# Reading mutations in a minibinder against Daphnia glutaredoxin-2

The target was mitochondrial glutaredoxin-2 from Daphnia.

Target sequence: MGINSSSPSSEMSGAVTNAIRQRISQNTVVIYSKTYCPYCTMAKEVFDKMRQPYDLIELDQVQDSEQIQDALGKMTGTRTVPRVFVKGQCIGGGTDTQSLYKQGKLQDMLK

Starting binder sequence: SFSERDVFNPPIMAEKFKFIFRVVLGGSESEAALRRARRILRIILRAYRRNPASRFRRMGISADERRRYIEHYRQSLPAAEMLIEEVRRRLRQ

Modelled complex:
Amino acid sequence: MGINSSSPSSEMSGAVTNAIRQRISQNTVVIYSKTYCPYCTMAKEVFDKMRQPYDLIELDQVQDSEQIQDALGKMTGTRTVPRVFVKGQCIGGGTDTQSLYKQGKLQDMLK
Amino acid sequence: SFSERDVFNPPIMAEKFKFIFRVVLGGSESEAALRRARRILRIILRAYRRNPASRFRRMGISADERRRYIEHYRQSLPAAEMLIEEVRRRLRQ
């Protein structure tokens, strides 16, 4: 009985998803971003203001960006950037990050 | 200085949004910095109203570059609309 997918696209999708899961489990904050995206800048500035380190993936600088965005879309419901993870949980995008910060909830999550 | 033509240069726009977010999110809210942010945002919004995203299709750039520019435009317009309202609110205080 085989456990392997016969589709190369399906195998690449699974490997990408596993890499995302590993990254978000190993880093307190992870931001999937694009360098020119204003909402990505907003999310970064929130964590910079908190002096909270984050792992950053600039999707416009990687070759498999579409595959990563497709996997993020399946995992979180939205493929757009930024995709922001705190302690393994997707908190949303830039405006979600700012809203949680203004409410004090982001600070509580990071204690 | 920053002009409407610069709005279609993504590196320049990234620099301007970085400045604006630092002003809006930062603790320093000098009236001069807020007024400069407002002036930049007015230029951005005027340029976007006069030059919709379809204009990027006629630029002599690669399909990958055009796709990135269109995505940037689509995100930048609502970001600029949000930011100018916040800057205006702070200038009224």

Every structure and binding outcome described here came from computation rather than experimental measurement.

## 1. F17L, H72Q and M82I

Together, F17L, H72Q and M82I were predicted to weaken binding greatly against the starting design, the first incumbent. The binder's Phe17, His72 and Met82 had rested against the target's Pro38, Tyr36 and Met42, respectively. The variant could not be placed reliably, so its contacts were unknown. Reshaping all these side chains may have loosened the fit, but none could be blamed individually.

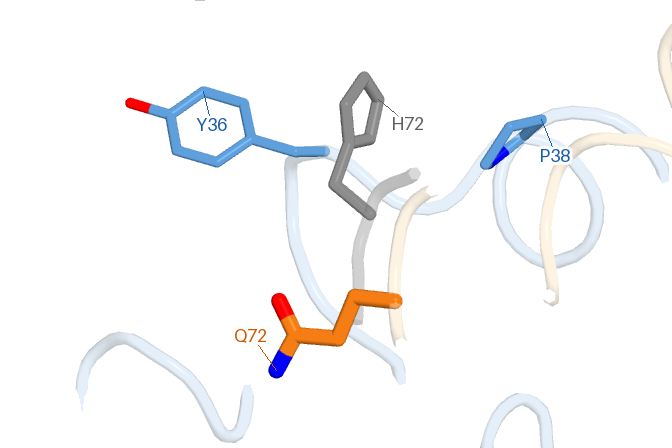
H72Q overlaid on the earlier pose near target Tyr36 and Pro38, with the old side chain gray, the new one orange and target residues blue. These views use one predicted model apiece and draw its polar contacts as dashes; only those that persist from model to model count as bonds in the text.

## 2. F21Q

F21Q alone was predicted to impair binding severely. On the binder's second helix, Phe21 had covered the target's Pro38, Thr41 and Met42; with glutamine, no dependable complex emerged. This largely nonpolar patch probably suited a broad ring better than an amide, which needs hydrogen-bond partners when buried.

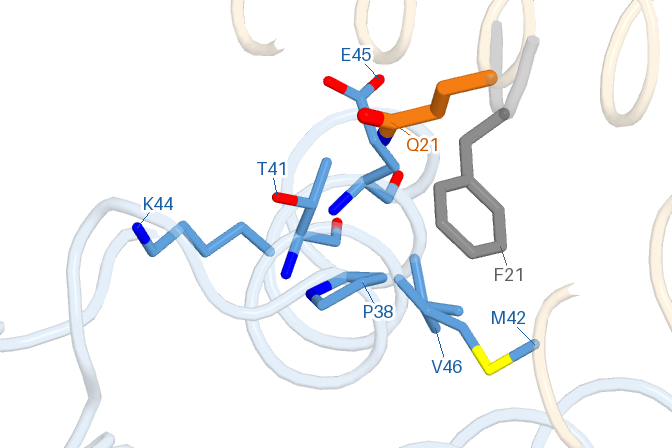
F21Q overlaid on the earlier pose, with target residues including Pro38, Thr41 and Met42.

## 3. A33K, L41A and A79V

A33K, L41A and A79V were expected to leave binding about the same, and were not kept. Binder positions 33 and 41, on the third helix, made no lasting target contact before or after. On the fourth helix, Val79 preserved alanine's packing against target Pro38 and Tyr39, but not its backbone hydrogen bond to Tyr39. Binder Leu25 reached target Tyr101 while losing its backbone hydrogen bond to target Lys49. Gains and losses may have balanced.

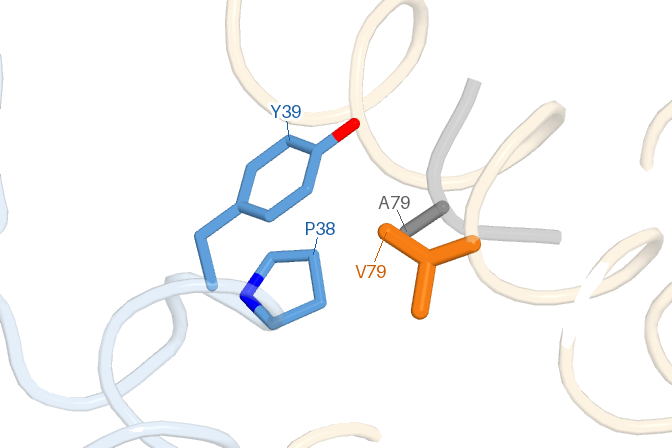
A79V beside target Pro38 and Tyr39.

## 4. F2D, H72F and A79R

The combination of F2D, H72F and A79R was expected to hurt badly. In the binder, the loop residue Phe2 had lacked a stable contact, His72 had touched target Tyr36, and Ala79 had fitted against target Pro38 and Tyr39. A long, charged arginine may have crowded alanine's place, although the variant's position was too uncertain to confirm this.

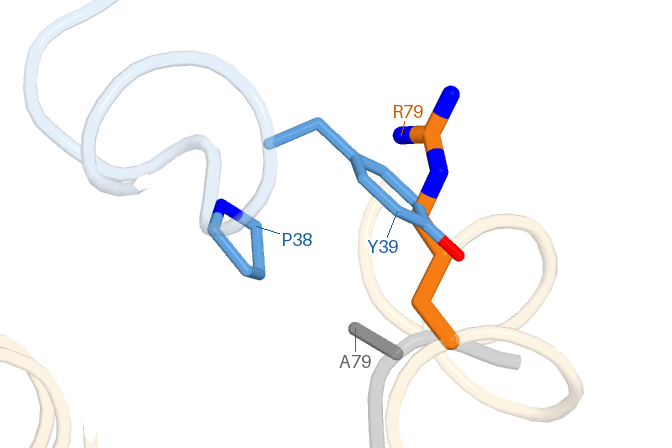
A79R superimposed on the earlier pose near target Pro38 and Tyr39.

## 5. F21D, L25F and G26N

With F21D, L25F and G26N, binding was predicted to weaken sharply. Binder Leu25 had lain against the target's Glu45, Val46 and Gln98, while the adjoining Gly26 only grazed target Lys49. No trustworthy arrangement was found afterward. Replacing binder Phe21 with a charge probably sufficed, given the glutamine result, so the other mutations remained hard to judge.

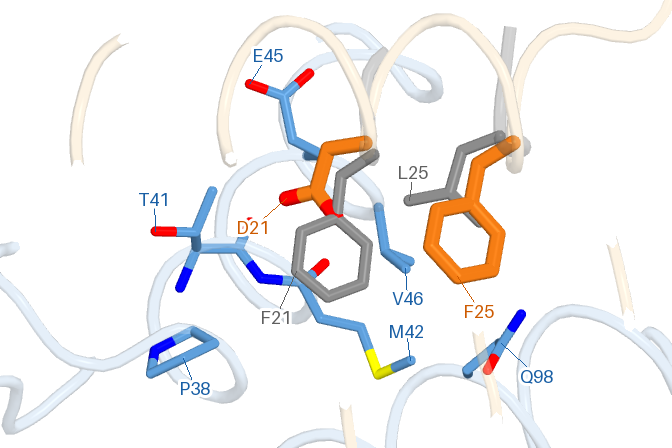
L25F and F21D on the earlier pose, with target Pro38, Thr41, Met42, Glu45, Val46 and Gln98.

## 6. K18E, H72N and A79E

K18E, H72N and A79E were predicted to impair binding heavily, leaving no clear docking position. Binder Lys18 had brushed target Thr41 and Glu45, so glutamate there may have introduced repulsion. The binder also lost the ring facing target Tyr36 and gained a charge where Ala79 had met target Pro38 and Tyr39. Any of these could have contributed.

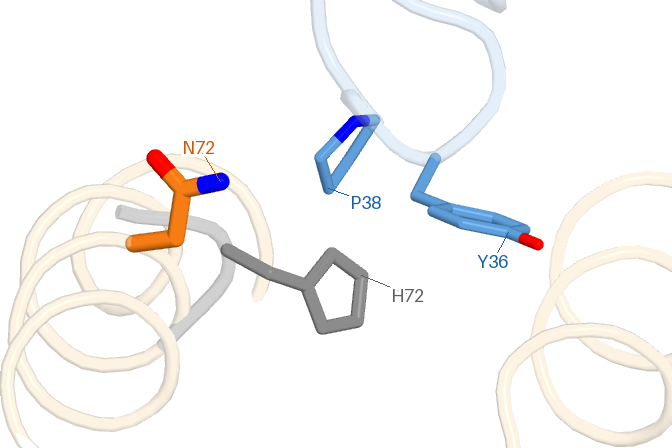
H72N superimposed on the earlier pose beside target Tyr36 and Pro38.

## 7. P10L, P11L and F21Y

Introducing P10L, P11L and F21Y was expected to hurt greatly. Both binder prolines had leaned on target Tyr36, and the new contacts could not be established. Leucines may have altered the beginning of the second helix, while tyrosine may have pushed a hydroxyl into the patch that binder Phe21 had covered.

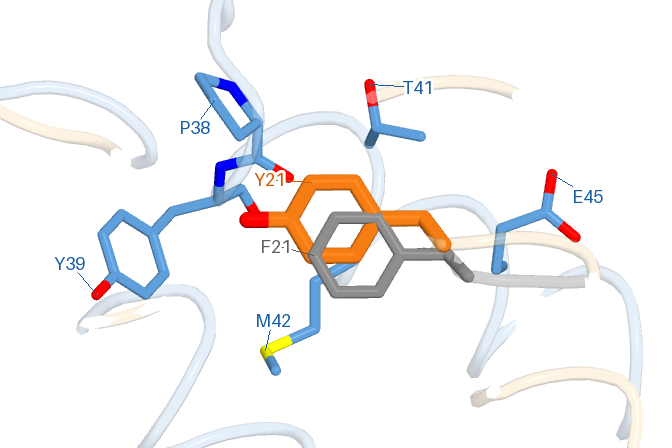
F21Y on the earlier pose among target Pro38, Tyr39, Thr41, Met42 and Glu45.

## 8. P11K, E71K and M82I

P11K, E71K and M82I were predicted to weaken binding drastically, so the starting design remained the incumbent. Binder Glu71 had formed a salt bridge with target Lys34, and reversing its charge plausibly turned attraction into repulsion. The other mutations changed side chains touching target Tyr36 and Met42. No reliable complex was available to clarify these effects.

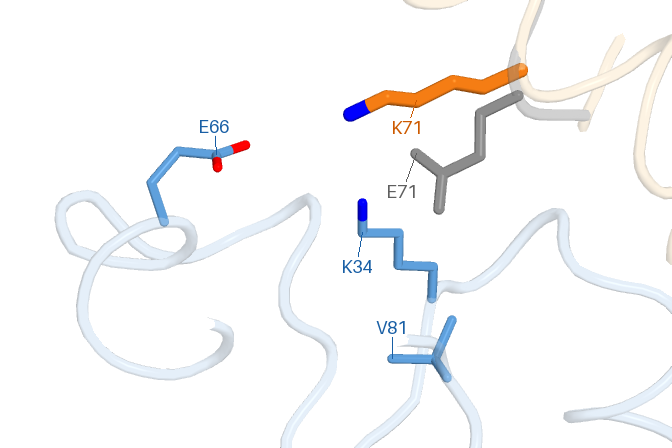
E71K with target Lys34, Glu66 and Val81.

## 9. A53P

The single mutation A53P was predicted to improve binding, and this variant became the incumbent. Neither alanine nor proline at this binder loop position held a persistent target contact, and binder Leu25 lost its backbone hydrogen bond to target Lys49. The contacts therefore did not explain the gain. Proline restricts backbone motion and may have steadied the fold.

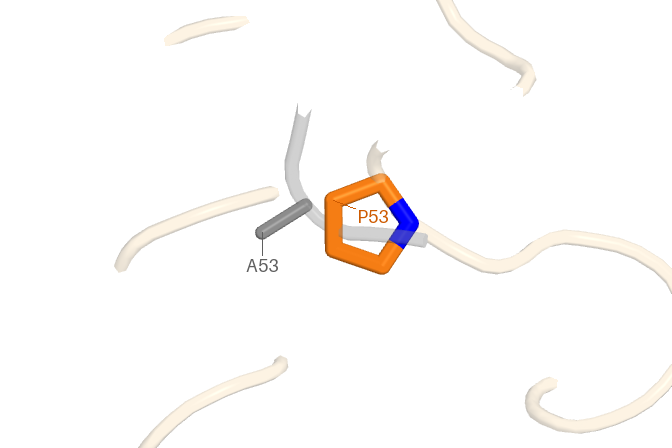
A53P, with no target residue near enough to draw.

## 10. F21Y, S62D and Q75F

Added to the new incumbent, F21Y, S62D and Q75F were predicted to impair binding severely. The binder's Gln75 had touched target Cys37, whereas its loop residue Ser62 had no regular partner. The variant found no convincing placement. Tyrosine at binder position 21 had now accompanied two large setbacks, casting suspicion on its hydroxyl without isolating it.

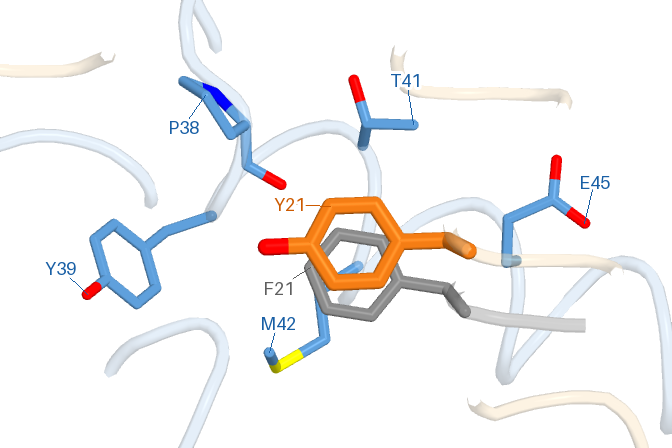
F21Y near target Pro38, Tyr39, Thr41, Met42 and Glu45.

## 11. F17M

On its own, F17M was expected to hurt badly. Binder Phe17 had sat against target Pro38, and methionine left the binding mode unresolved. Aromatic faces often pair well with proline rings, so a flexible chain, even a hydrophobic one, probably lacked the necessary shape.

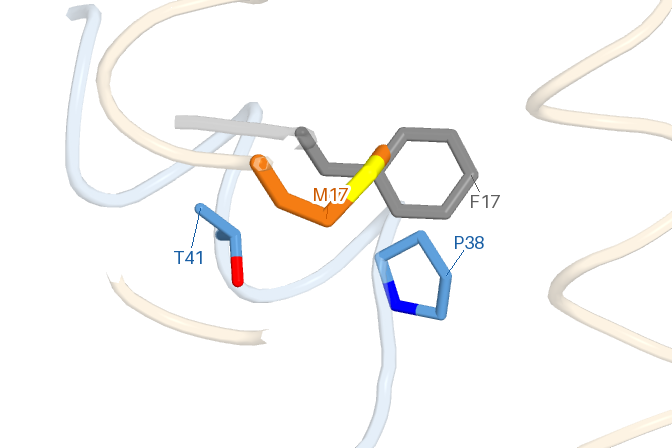
F17M beside target Pro38 and Thr41.

## 12. E71D

E71D was predicted to weaken binding. The binder's Asp71 retained the salt bridge to target Lys34 and added contact with target Tyr36. However, binder His72 lost the hydrogen bond it made to Tyr36's backbone in the incumbent, and binder Leu25 lost contact with target Val46. Maintaining the bridge with a shorter side chain may have shifted the binder.

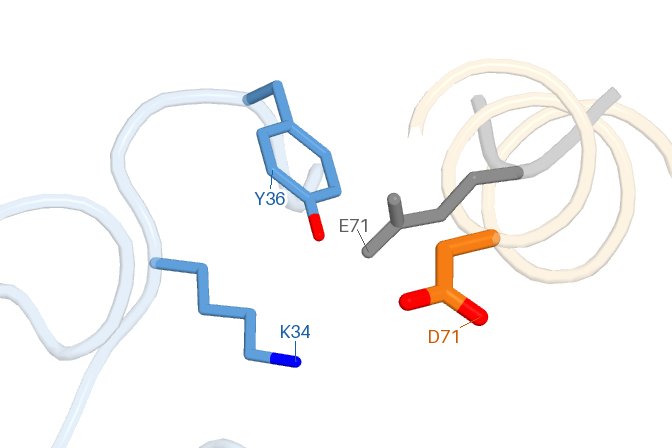
E71D with target Lys34 and Tyr36.

## 13. K18Y, V24Y and Q75I

K18Y, V24Y and Q75I together were predicted to impair binding greatly. Where binder Lys18 had rested on target Glu45, tyrosine also reached target Thr41 and Asp48, hydrogen-bonding to the latter. Binder position 24 lost its faint contact with target Gln98, and position 75 switched from target Cys37 to Pro38. Meanwhile, binder Arg22 lost its salt bridge to target Glu45, which may have outweighed the new contacts.

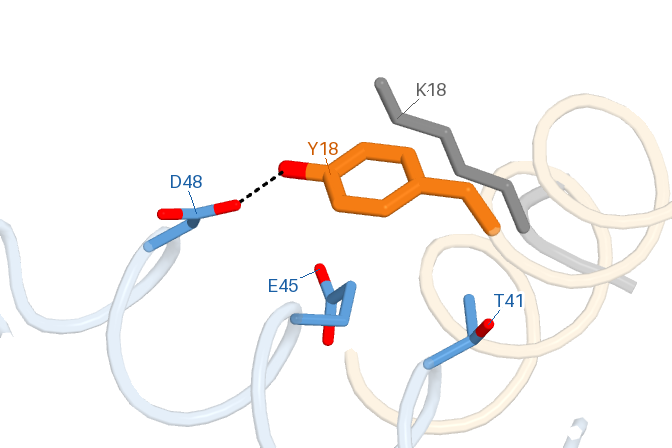
K18Y beside target Thr41, Glu45 and Asp48.

## 14. R68A, H72F and A79I

With R68A, H72F and A79I, binding was predicted to weaken sharply, and no credible complex resulted. Binder Arg68 had made no sustained target contact. Phenylalanine could not reproduce binder His72's hydrogen bond, and isoleucine may have been too bulky against target Pro38 and Tyr39. This trial alone could not separate the causes.

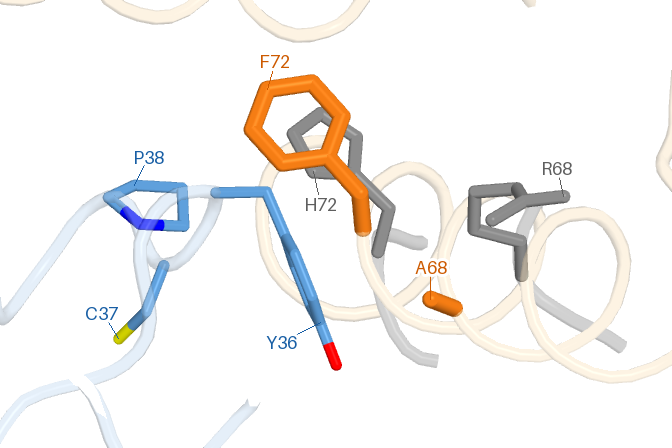
H72F and R68A near target Tyr36, Cys37 and Pro38.

## 15. P11M, H72Q and Q75I

P11M, H72Q and Q75I were expected to make little difference, and the incumbent stayed. Binder Met11 lost contact with target Tyr36, while binder Gln72 still touched that residue without the backbone hydrogen bond. Binder Ile75 met target Pro38 instead of Cys37.

Other contacts may have compensated: binder Arg68 settled against target Tyr36, binder Glu71 packed against target Lys34, and binder Leu25 exchanged target Glu45 and Val46 for Met42. This tolerance suggested that H72Q and Q75I were not the main problems in trials 1 and 13.

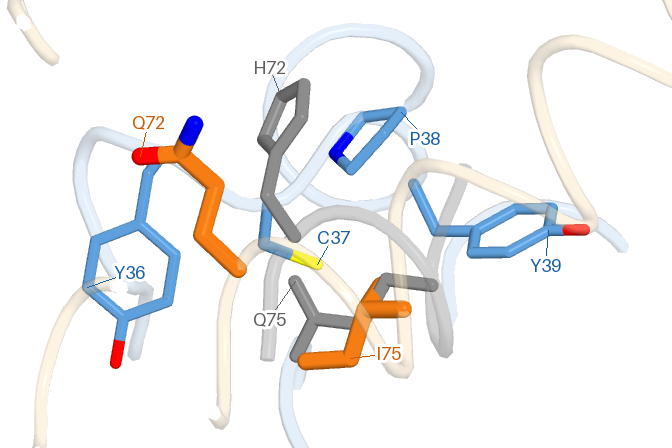
Q75I and H72Q with target Tyr36, Cys37, Pro38 and Tyr39.

## 16. F21V, L25A and Q75R

F21V, L25A and Q75R were expected to hurt severely. Shrinking the binder's Phe21 and Leu25 probably removed much of its cover over the target helix bearing Met42, Glu45 and Val46. Arginine also brought a charge to the position facing target Cys37. The variant's placement was too doubtful to reveal replacement contacts.

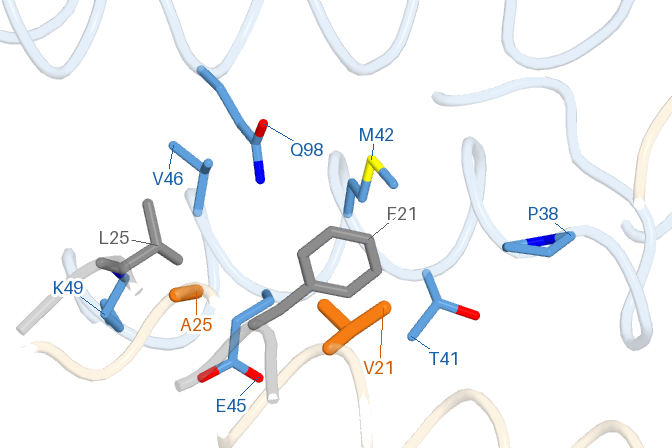
F21V and L25A with target residues including Pro38, Met42, Glu45, Val46 and Gln98.

## 17. P10R, H72F and A79V

P10R, H72F and A79V were predicted to strengthen binding greatly, and all were kept. Binder Arg10 maintained contact with target Tyr36. Binder Phe72 gave up histidine's hydrogen bond but spanned target Tyr36 and Pro38, while binder Val79 stayed against target Pro38 and Tyr39.

Fuller nonpolar packing around Pro38 was a plausible explanation, but no mutation earned individual credit. A79V had appeared in a neutral trial, and H72F in poor ones alongside arginine or isoleucine at position 79, suggesting that the combination mattered.

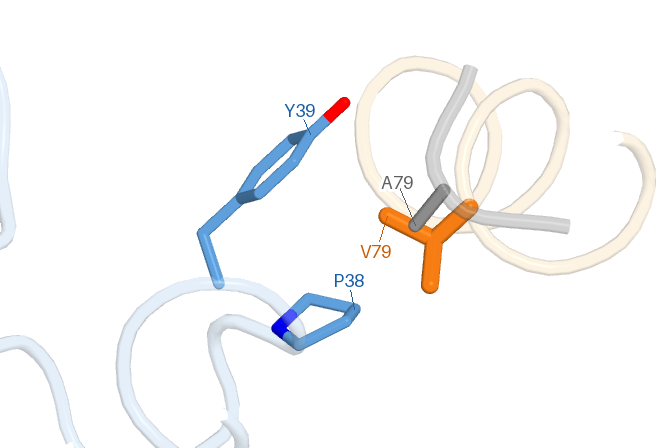
A79V next to target Pro38 and Tyr39.

## What this target wants from a binder

The best design overall came from trial 17 and carried P10R, A53P, H72F and A79V. It was predicted to bind far better than the start, with a confidently modelled interface.

Final binder sequence: SFSERDVFNRPIMAEKFKFIFRVVLGGSESEAALRRARRILRIILRAYRRNPPSRFRRMGISADERRRYIEFYRQSLPVAEMLIEEVRRRLRQ

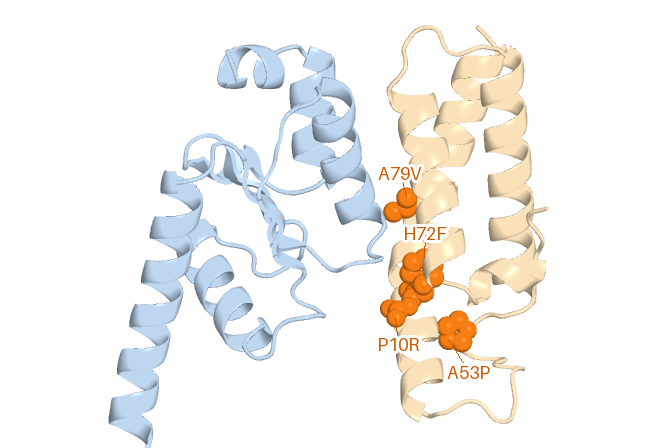
The whole final complex, with the target pale blue, the binder pale orange and side chains differing from the start as orange spheres.

On the binder's second helix, the predictions favored phenylalanines at positions 17 and 21, together covering target Pro38, Thr41 and Met42. Single mutations supported these preferences most directly. Binder Lys18 and Arg22 supplied positive side chains beside target Glu45, while binder Leu25 extended nonpolar packing toward target Val46, Gln98 and Tyr101.

On the fourth helix, the predictions favored aromatic Phe72 with compact, hydrophobic Val79 around the target's Tyr36, Pro38 and Tyr39. These came with binder Arg10 against Tyr36, and with binder Pro53 away from the interface. Binder positions 11 and 75 tolerated change in one combination.

The predictions argued against trading the ring at binder position 17 for methionine, making position 21 polar, or shortening Glu71, although its salt bridge was not among the final contacts. Less directly, they disfavored charged or larger side chains at binder position 79, and new contacts gained at the expense of the bridge between binder Arg22 and target Glu45.